# Tracing mutations in a minibinder against a baseplate protein

The starting design was an 80-residue minibinder with two helices joined by a loop. It had no confidently modelled position on its target, a baseplate protein. All structures and binding effects described here were computed, not measured.

Target sequence: MAITTIGAHVSRALDFFAKQDVYFAIGRTSPWEDDNNPPSPNSDMTSLDEIIGFKKLDSIQLVIPDSSGTISYRESNWKPVAKEEAYTQKAKWVYIEATIKYDELPLGFYRQIGVYTGLVPKAGVDAGKTALLPDEVESAGVLEVVDNRKPSNRLEDQKEKLTMIIEF

Starting binder: SERERLERDLRYYRRQYVAAFEEADQAQLRAWYAWVIDGSPTPVSQDPEDRAAAARYDEASRLHQEALDRLREFERRARQ

Modelled complex:
């Protein structure tokens, strides 16, 4: 029986860490059957259910679990790892962030967060624009991660900070 | 049967909730586009109908959750 080794997992994390065209997506305004118990995502998904828009990552960091780490995510603490130390410290996780300003994407409820790689904006879209509506995207690329959540309501007086740790 | 009644109630309230949500969501989307694209001074709709749609959504959401909770409680007791 063949197994993938820790080096393979770290290599995948490093490949993701090096990407330049990674976007969060928010989607699904429609209610779940039970909004307090979102369904588990299906690994066959290639798109969010109802894409609202995309936001390019603000930052990406290799991380490992560490009880004294400064990054808090889902009740665990994590610390950044330098690229050069990735194999030594077995950094098979990536922490990603993006903040959506109130005027960058439509306000209101969303229930899905996705991570797309290889996104290509349409010709004519300003190269500095980090928030894209679906009709500003030529190809969304590959949906790498999906997270079904309880409804979040983006409001006019708030920034929406998206964070995720991806394990490879 | 009681289970059948609870299931019918849940279907009814879910339909009402989905319809109310769609109305409120469209109103919010229009207000956002008016603000960002069309130069409205605020992202909050001043139209009383839009405020009423938001209120209908809140009420429909509550009623739907109550129907769901009643069915789940019935199912829990049936397993005891």
């Amino acid at each position: 029986m063949a197994i993938t080794t820790i080096g393979a997992h770290v290599s995948r994390a490093l490949d993701f860490f090096a990407k330049q065209d990674v976007y969060f997506a928010i989607g699904r305004t429609s209610p779940w059957e039970d909004d307090n118990n979102p369904p588990s995502p299906n690994s066959d998904m290639t798109s969010l259910d109802e894409i609202i828009g995309f936001k390019k990552l603000d930052s990406i960091q290799l991380v490992i679990p560490d009880s004294s780490g400064t990054i808090s995510y889902r009740e665990s603490n994590w610390k950044p790892v330098a690229k050069e130390e990735a194999y030594t410290q077995k950094a098979k996780w990536v922490y990603i962030e993006a903040t959506i300003k109130y005027d960058e994407l439509p306000l209101g409820f969303y229930r899905q967060i996705g991570v797309y790689t290889g996104l290509v904006p349409k010709a004519g879209v300003d190269a500095g624009k980090t928030a894209l509506l679906p009709d500003e995207v030529e190809s969304a690329g590959v949906l790498e991660v999906v997270d079904n959540r309880k409804p979040s309501n983006r409001l006019e007086d708030q920034k929406e900070k998206l964070t995720m740790i991806i394990e490879f | 049967s009681e289970r059948e009644r609870l299931e019918r109630d849940l279907r009814y309230y879910r339909r009402q909730y989905v319809a109310a949500f769609e109305e409120a969501d469209q109103a919010q989307l229009r207000a956002w586009y008016a603000w960002v694209i069309d130069g409205s001074p605020t992202p909050v709709s001043q139209d009383p109908e839009d405020r009423a749609a938001a209120a209908r959504y809140d009420e429909a959401s509550r009623l739907h959750q109550e129907a769901l909770d009643r069915l789940r409680e019935f199912e829990r007791r049936a397993r005891q």

Each trial mutated the working design, meaning the best one so far, and was compared with it. Residues belong to the binder unless marked as the target's.

## Trial 1

The W32→F variant's predicted binding underperformed the working design's. This helix 1 mutation kept an aromatic ring but removed tryptophan's bulk and hydrogen-bonding NH. Neither version had a reliable pose, so contacts could not explain the decline.

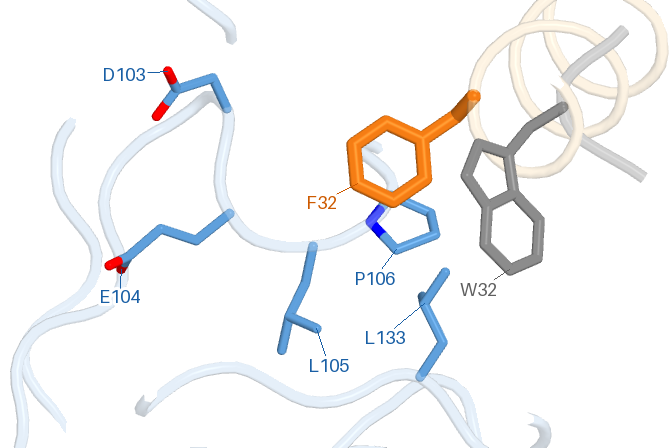
W32→F near target D103 to P106, with the old binder laid onto the new pose, the old side chain gray, the new one orange and target residues blue. The close-ups each come from a single predicted structure, whose polar contacts are dashed; the text goes by what most predictions agree on, which may be fewer bonds.

## Trial 2

For the binder carrying L29→Y + P43→V + Y57→D, predicted association was disfavored relative to the working design. The mutations enlarged a helix 1 side chain, freed the loop of a rigid proline and added negative charge to helix 2. Placement stayed uncertain, and no single cause emerged.

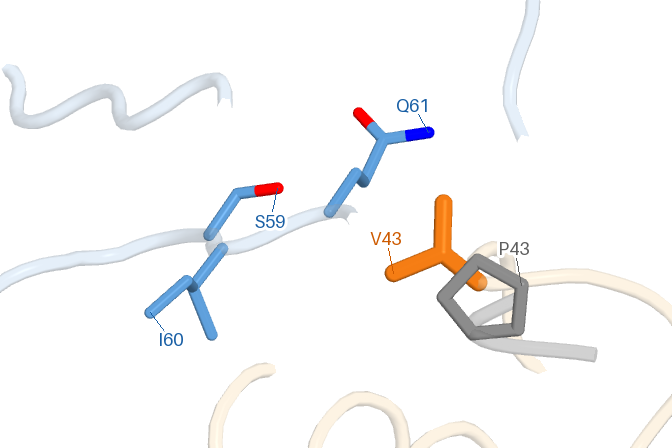
P43→V near target S59, I60 and Q61, with the old binder laid onto the new pose.

## Trial 3

Modelled engagement by the R14→K + Y17→F + Q28→H variant persisted essentially unchanged. These mild helix 1 substitutions preserved a positive charge, an aromatic ring and a polar side chain, respectively. The binder still lacked a dependable pose, and they were not kept.

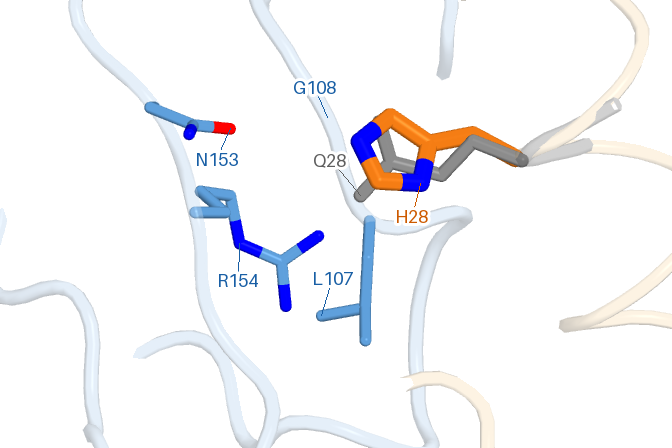
Q28→H near target L107, G108, N153 and R154.

## Trial 4

With F21→V + Y33→W + Q65→V applied, predicted binding was reduced. Valine entered both helices, and a helix 1 ring grew larger. Valine's branched side chain tends to suit helices poorly, which may have mattered, but there were no trustworthy contacts to examine.

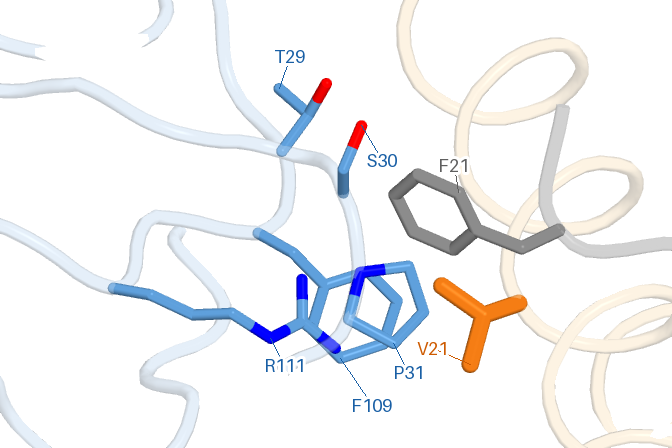
F21→V near target T29, P31, F109 and R111.

## Trial 5

The R14→V + Q28→R + R72→E variant fell short of the working design in predicted binding. Positive charge moved along helix 1, and a charge on helix 2 was reversed. With the pose unresolved, the loss could not be traced.

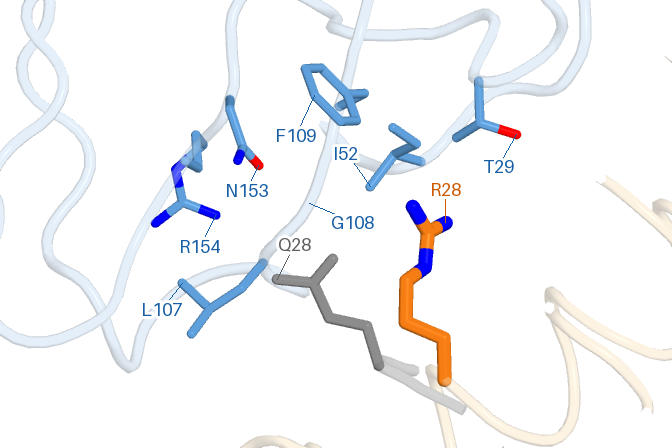
Q28→R near target L107, F109, N153 and R154.

## Trial 6

For the binder carrying L68→H, computed association was less favorable than for the working design. A hydrophobic side chain on helix 2 became a polar ring. The comparison favored leucine, although neither binder was placed well enough to show why. The starting sequence remained the working design.

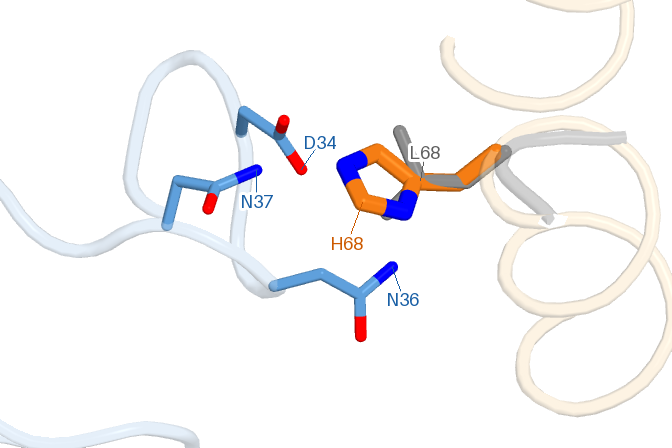
L68→H near target D34, N36 and N37, with the old binder laid onto the new pose.

## Trial 7

Predicted engagement by the Y57→R variant intensified greatly. A confident pose appeared, with R57 on helix 2 packed against target F109. Arginine's flat, charged tip can lie favorably against an aromatic ring, a plausible reason for the gain, though the geometry is an inference.

In this pose, helix 1 ran past target P31, and the binder's loop reached target L107 and E156. This variant became the working design.

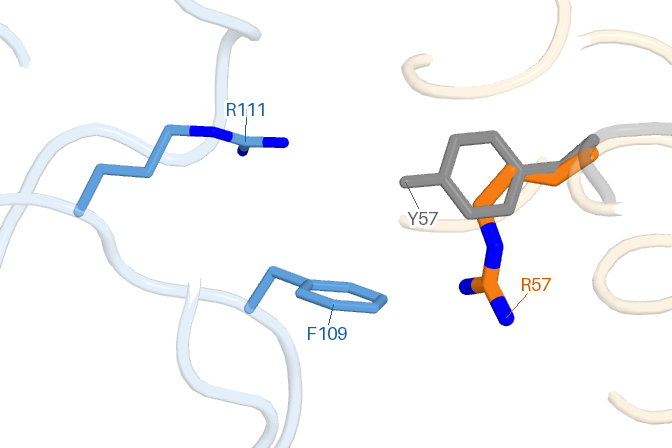
Y57→R near target F109 and R111.

## Trial 8

With Y17→F + F21→L + V44→I applied, binding was predicted to fall sharply. On helix 1, Y17 had packed on target P31 and hydrogen-bonded to target D35, while F21 had rested against target T29, P31, F109 and R111. In the loop, V44 had touched target L107 and made a backbone hydrogen bond to target E156.

The variant had no reliable pose. Removing the hydroxyl from Y17 could have contributed, but all of these sites changed together.

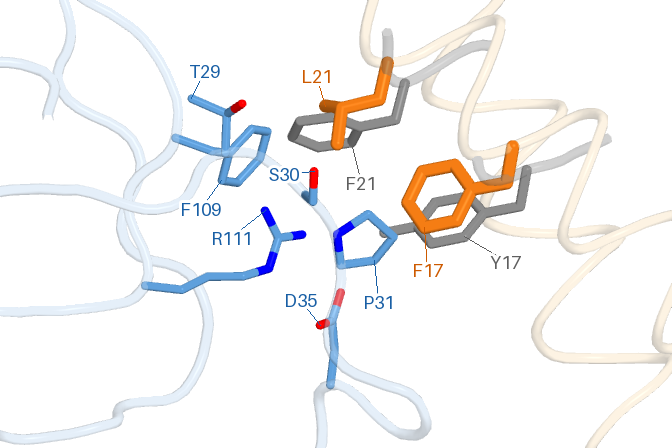
F21→L + Y17→F near target P31, D35, F109 and R111.

## Trial 9

The V18→E + P43→K + R57→F variant's modelled binding badly underperformed the working design's, and its placement became uncertain. V18 on helix 1 had only grazed target P31, and P43 in the loop had only brushed target E156. Losing R57 from target F109 was therefore the likeliest cause, consistent with the earlier preference for arginine over an aromatic ring.

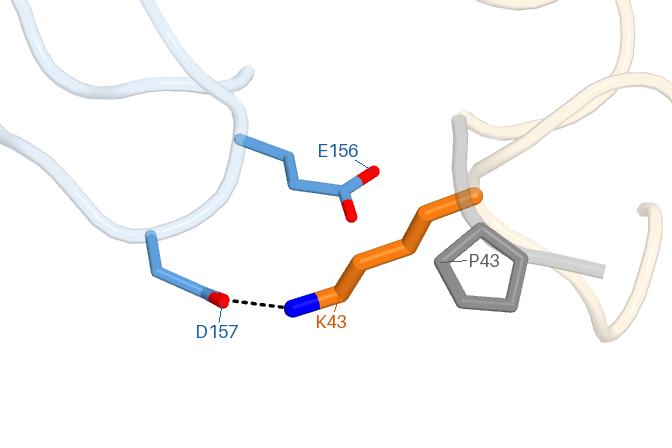
P43→K near target E156 and D157.

## Trial 10

For the binder carrying Y17→W + D25→W + L68→M, predicted association was strongly favored over the working design. W17 kept the packing on target P31 and traded tyrosine's hydrogen bond to target D35 for packing against it. Where D25 had touched only target T29, W25 also reached target I52 and P106. M68 lost leucine's faint contact with target D34.

The broad rings on helix 1 probably buried more nonpolar surface, although their separate contributions were unknown. All three mutations were carried forward.

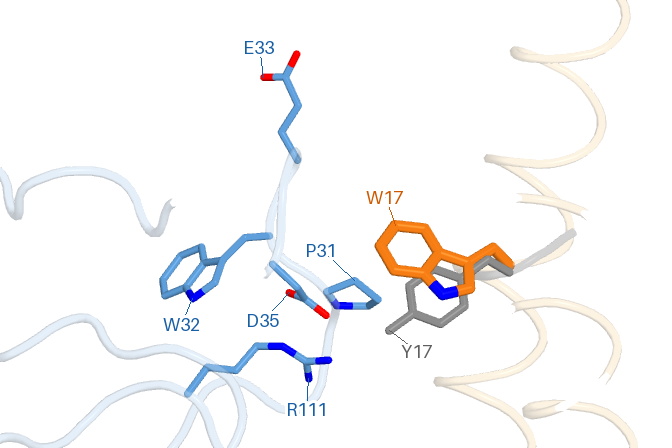
Y17→W near target P31, W32, E33 and D35.

## Trial 11

Computed engagement by the Y33→L + V36→A + P43→A variant waned steeply, leaving no dependable pose. Near the end of helix 1, V36 had packed on target D103 and Y33 had skimmed target L133. P43 had lightly touched target E156. Smaller side chains may have weakened this packing, or losing proline may have loosened the loop.

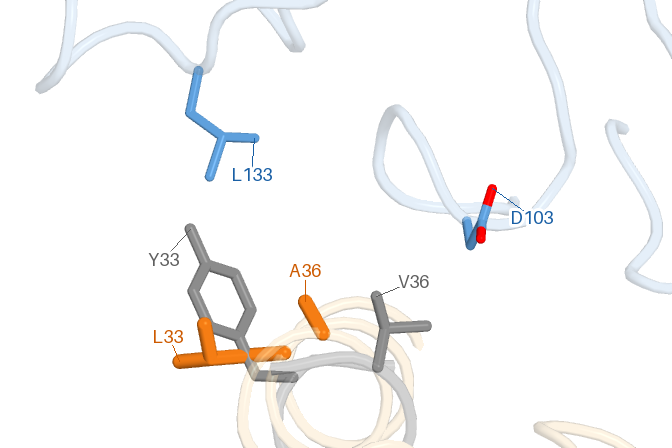
V36→A + Y33→L near target D103 and L133, with the variant laid onto the earlier design's pose.

## Trial 12

With D50→Y applied, predicted binding was roughly maintained. Neither side chain at this helix 2 position held a steady target contact, which fit the neutral result. Elsewhere, V18 gained packing on target P31 without evident benefit. The working design stayed as it was.

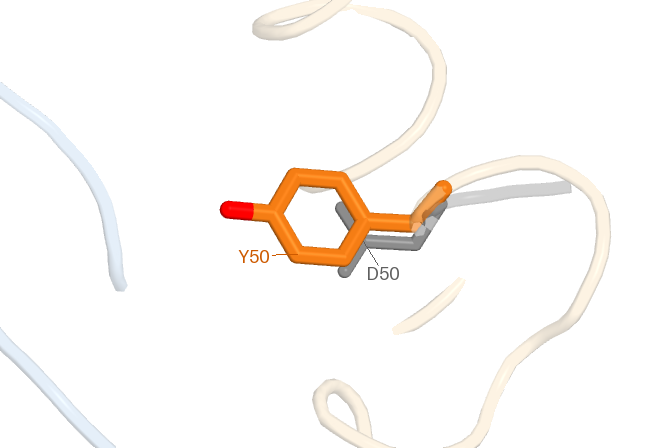
D50→Y, with no target residue close enough to be drawn.

## Trial 13

The W17→Y + A19→R + Q28→F variant trailed the working design by a wide margin in predicted binding. Along helix 1, W17 had packed on target P31 and D35, Q28 had packed on target L107, and A19 had made no lasting contact.

The pose became unreliable. Tyrosine at position 17 had supported a pose before, so its return was not an obvious sole cause. The added charge or the bulky ring at position 28 may also have interfered.

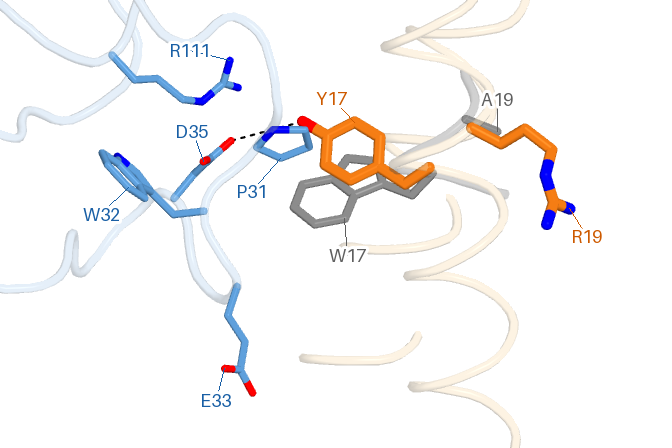
W17→Y + A19→R near target P31, E33, D35 and R111.

## Trial 14

For the binder carrying F21→N + D50→Y + M68→L, modelled association was favored over the working design. N21 gave up phenylalanine's packing on target F109 and R111, kept target P31 and added a hydrogen bond to the backbone of target T29. The restored L68 packed on target D34, where methionine had made no steady contact. Y50 stayed clear of the target.

Elsewhere, R14 left target E33 and hydrogen-bonded to the backbone of target P31, R72 formed a salt bridge with target D34, and W25 lost target P106. Since D50→Y alone had been neutral, positions 21 and 68 were the likelier contributors. Asparagine's amide can pair with an exposed backbone, as the valine and leucine tried earlier cannot. This variant became the working design.

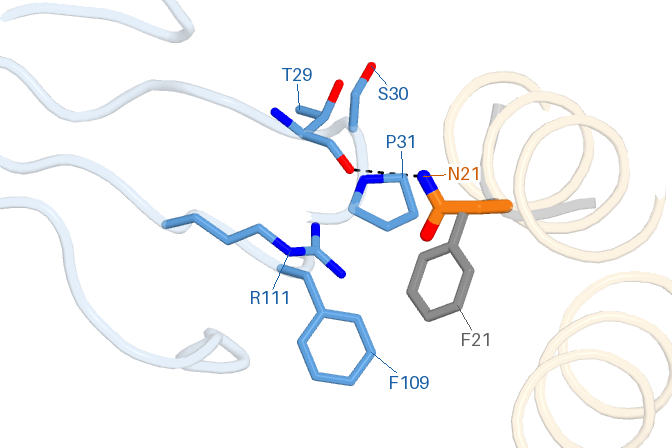
F21→N near target T29, P31, F109 and R111.

## Trial 15

Predicted engagement by the W32→M variant waned dramatically. The binder's W32 had packed along the target loop from D103 to L107 and hydrogen-bonded to the backbone of target Y102 and L105. Methionine retained packing on target D103, P106 and L107 but lost the hydrogen bonding.

New packing by W25 on target P106 and G108, and by P43 on target E156, did not compensate. Together with the phenylalanine result, this suggested that the site needed tryptophan's combination of a broad ring and a hydrogen-bond donor.

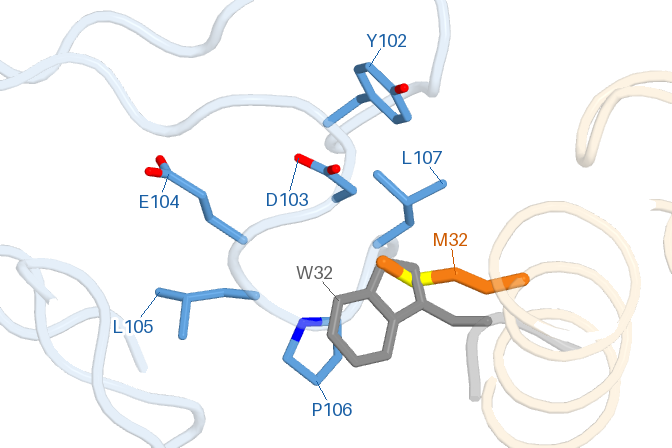
W32→M near the target stretch from Y102 to L107.

## Trial 16

With Q28→V + S45→V + Q65→P applied, binding was expected to be reduced. V28 still packed on target L107. In the loop, V45 kept the backbone hydrogen bond to target E156 but replaced serine's side-chain hydrogen bond with packing. P65 lost glutamine's glancing contacts with target D34 and N36, while W25 regained target P106.

The missing hydroxyl, or a proline disturbing helix 2, could have explained the decline. The mutations were dropped.

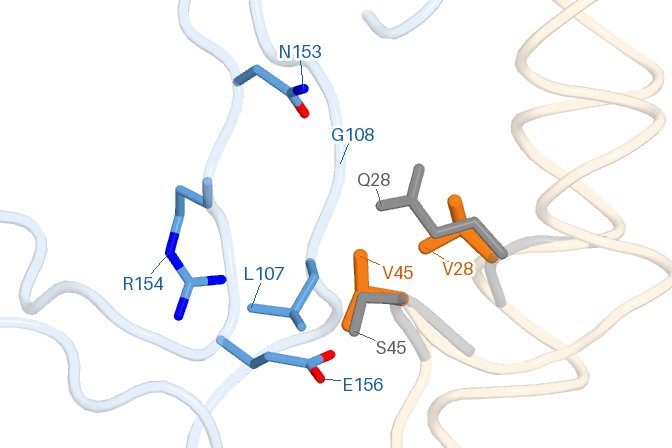
Q28→V + S45→V near target L107, R154 and E156.

## Trial 17

The Q28→L + V44→L + L68→F variant's predicted binding paralleled the working design's. L28 and L44 still packed on target L107, L44 kept its backbone hydrogen bond to target E156, and F68 packed on target D34.

W25 gained packing on target P106 and Y33 on target L133, while W32 lost its hydrogen bond to target L105 and R72 lost its salt bridge. These shifts may have offset each other. The working design was retained.

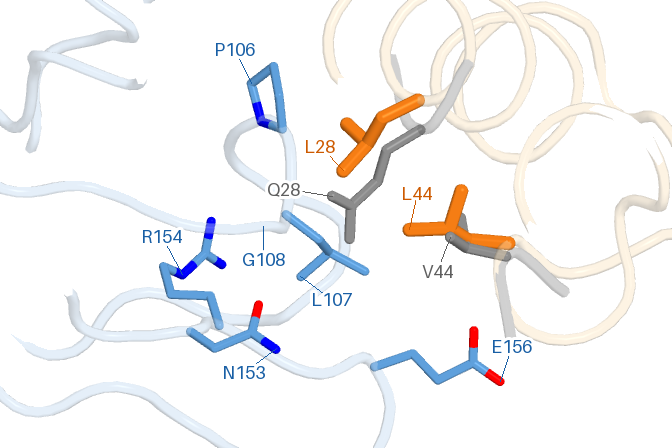
Q28→L + V44→L near target P106, L107, R154 and E156.

## The final design

The best design overall came from trial 14 and carried Y17→W + F21→N + D25→W + D50→Y + Y57→R. It had a confidently modelled interface and far better predicted binding than the start.

Final binder: SERERLERDLRYYRRQWVAANEEAWQAQLRAWYAWVIDGSPTPVSQDPEYRAAAARRDEASRLHQEALDRLREFERRARQ

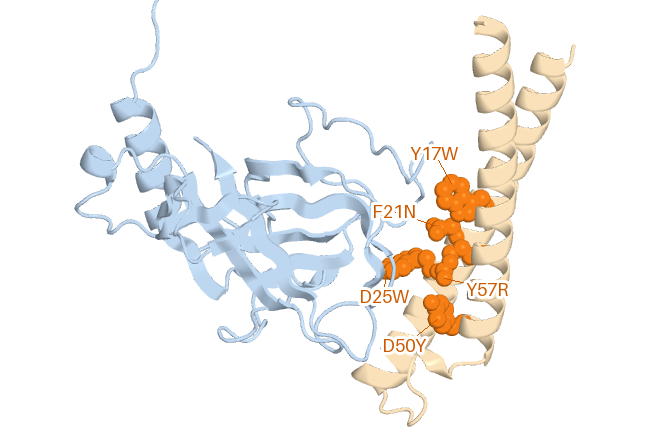
The whole final complex, with the target pale blue, the binder pale orange and side chains that differ from the start as orange spheres.

## What the predictions favored for this target

The site consisted mostly of target loops, and the clearest preferences came from single mutations. The predictions favored arginine at position 57, against target F109, and tryptophan at position 32, along target Y102 to L107.

Mutations tested in groups supported large rings at positions 17 and 25, with W17 on target P31 and D35 and W25 on target T29 and I52. They also supported an amide at position 21, where N21 joined R14 in hydrogen-bonding to the target backbone.

Around this core, L29 packed on target P106, W35 on target Y102 and E156, and V36 on target D103. The loop held target E156 through the V44 and S45 backbones and the serine hydroxyl, while L68 and R72 met target D34. Positions 28, 44 and 68 tolerated somewhat larger nonpolar replacements together, and position 50 appeared to matter little.

The predictions argued against phenylalanine or methionine at position 32, tyrosine at 57 and histidine at 68. With less certainty, they discouraged aspartate or phenylalanine at 57, valine or leucine at 21, smaller side chains at 33 and 36, loss of the S45 hydroxyl, and proline within helix 2.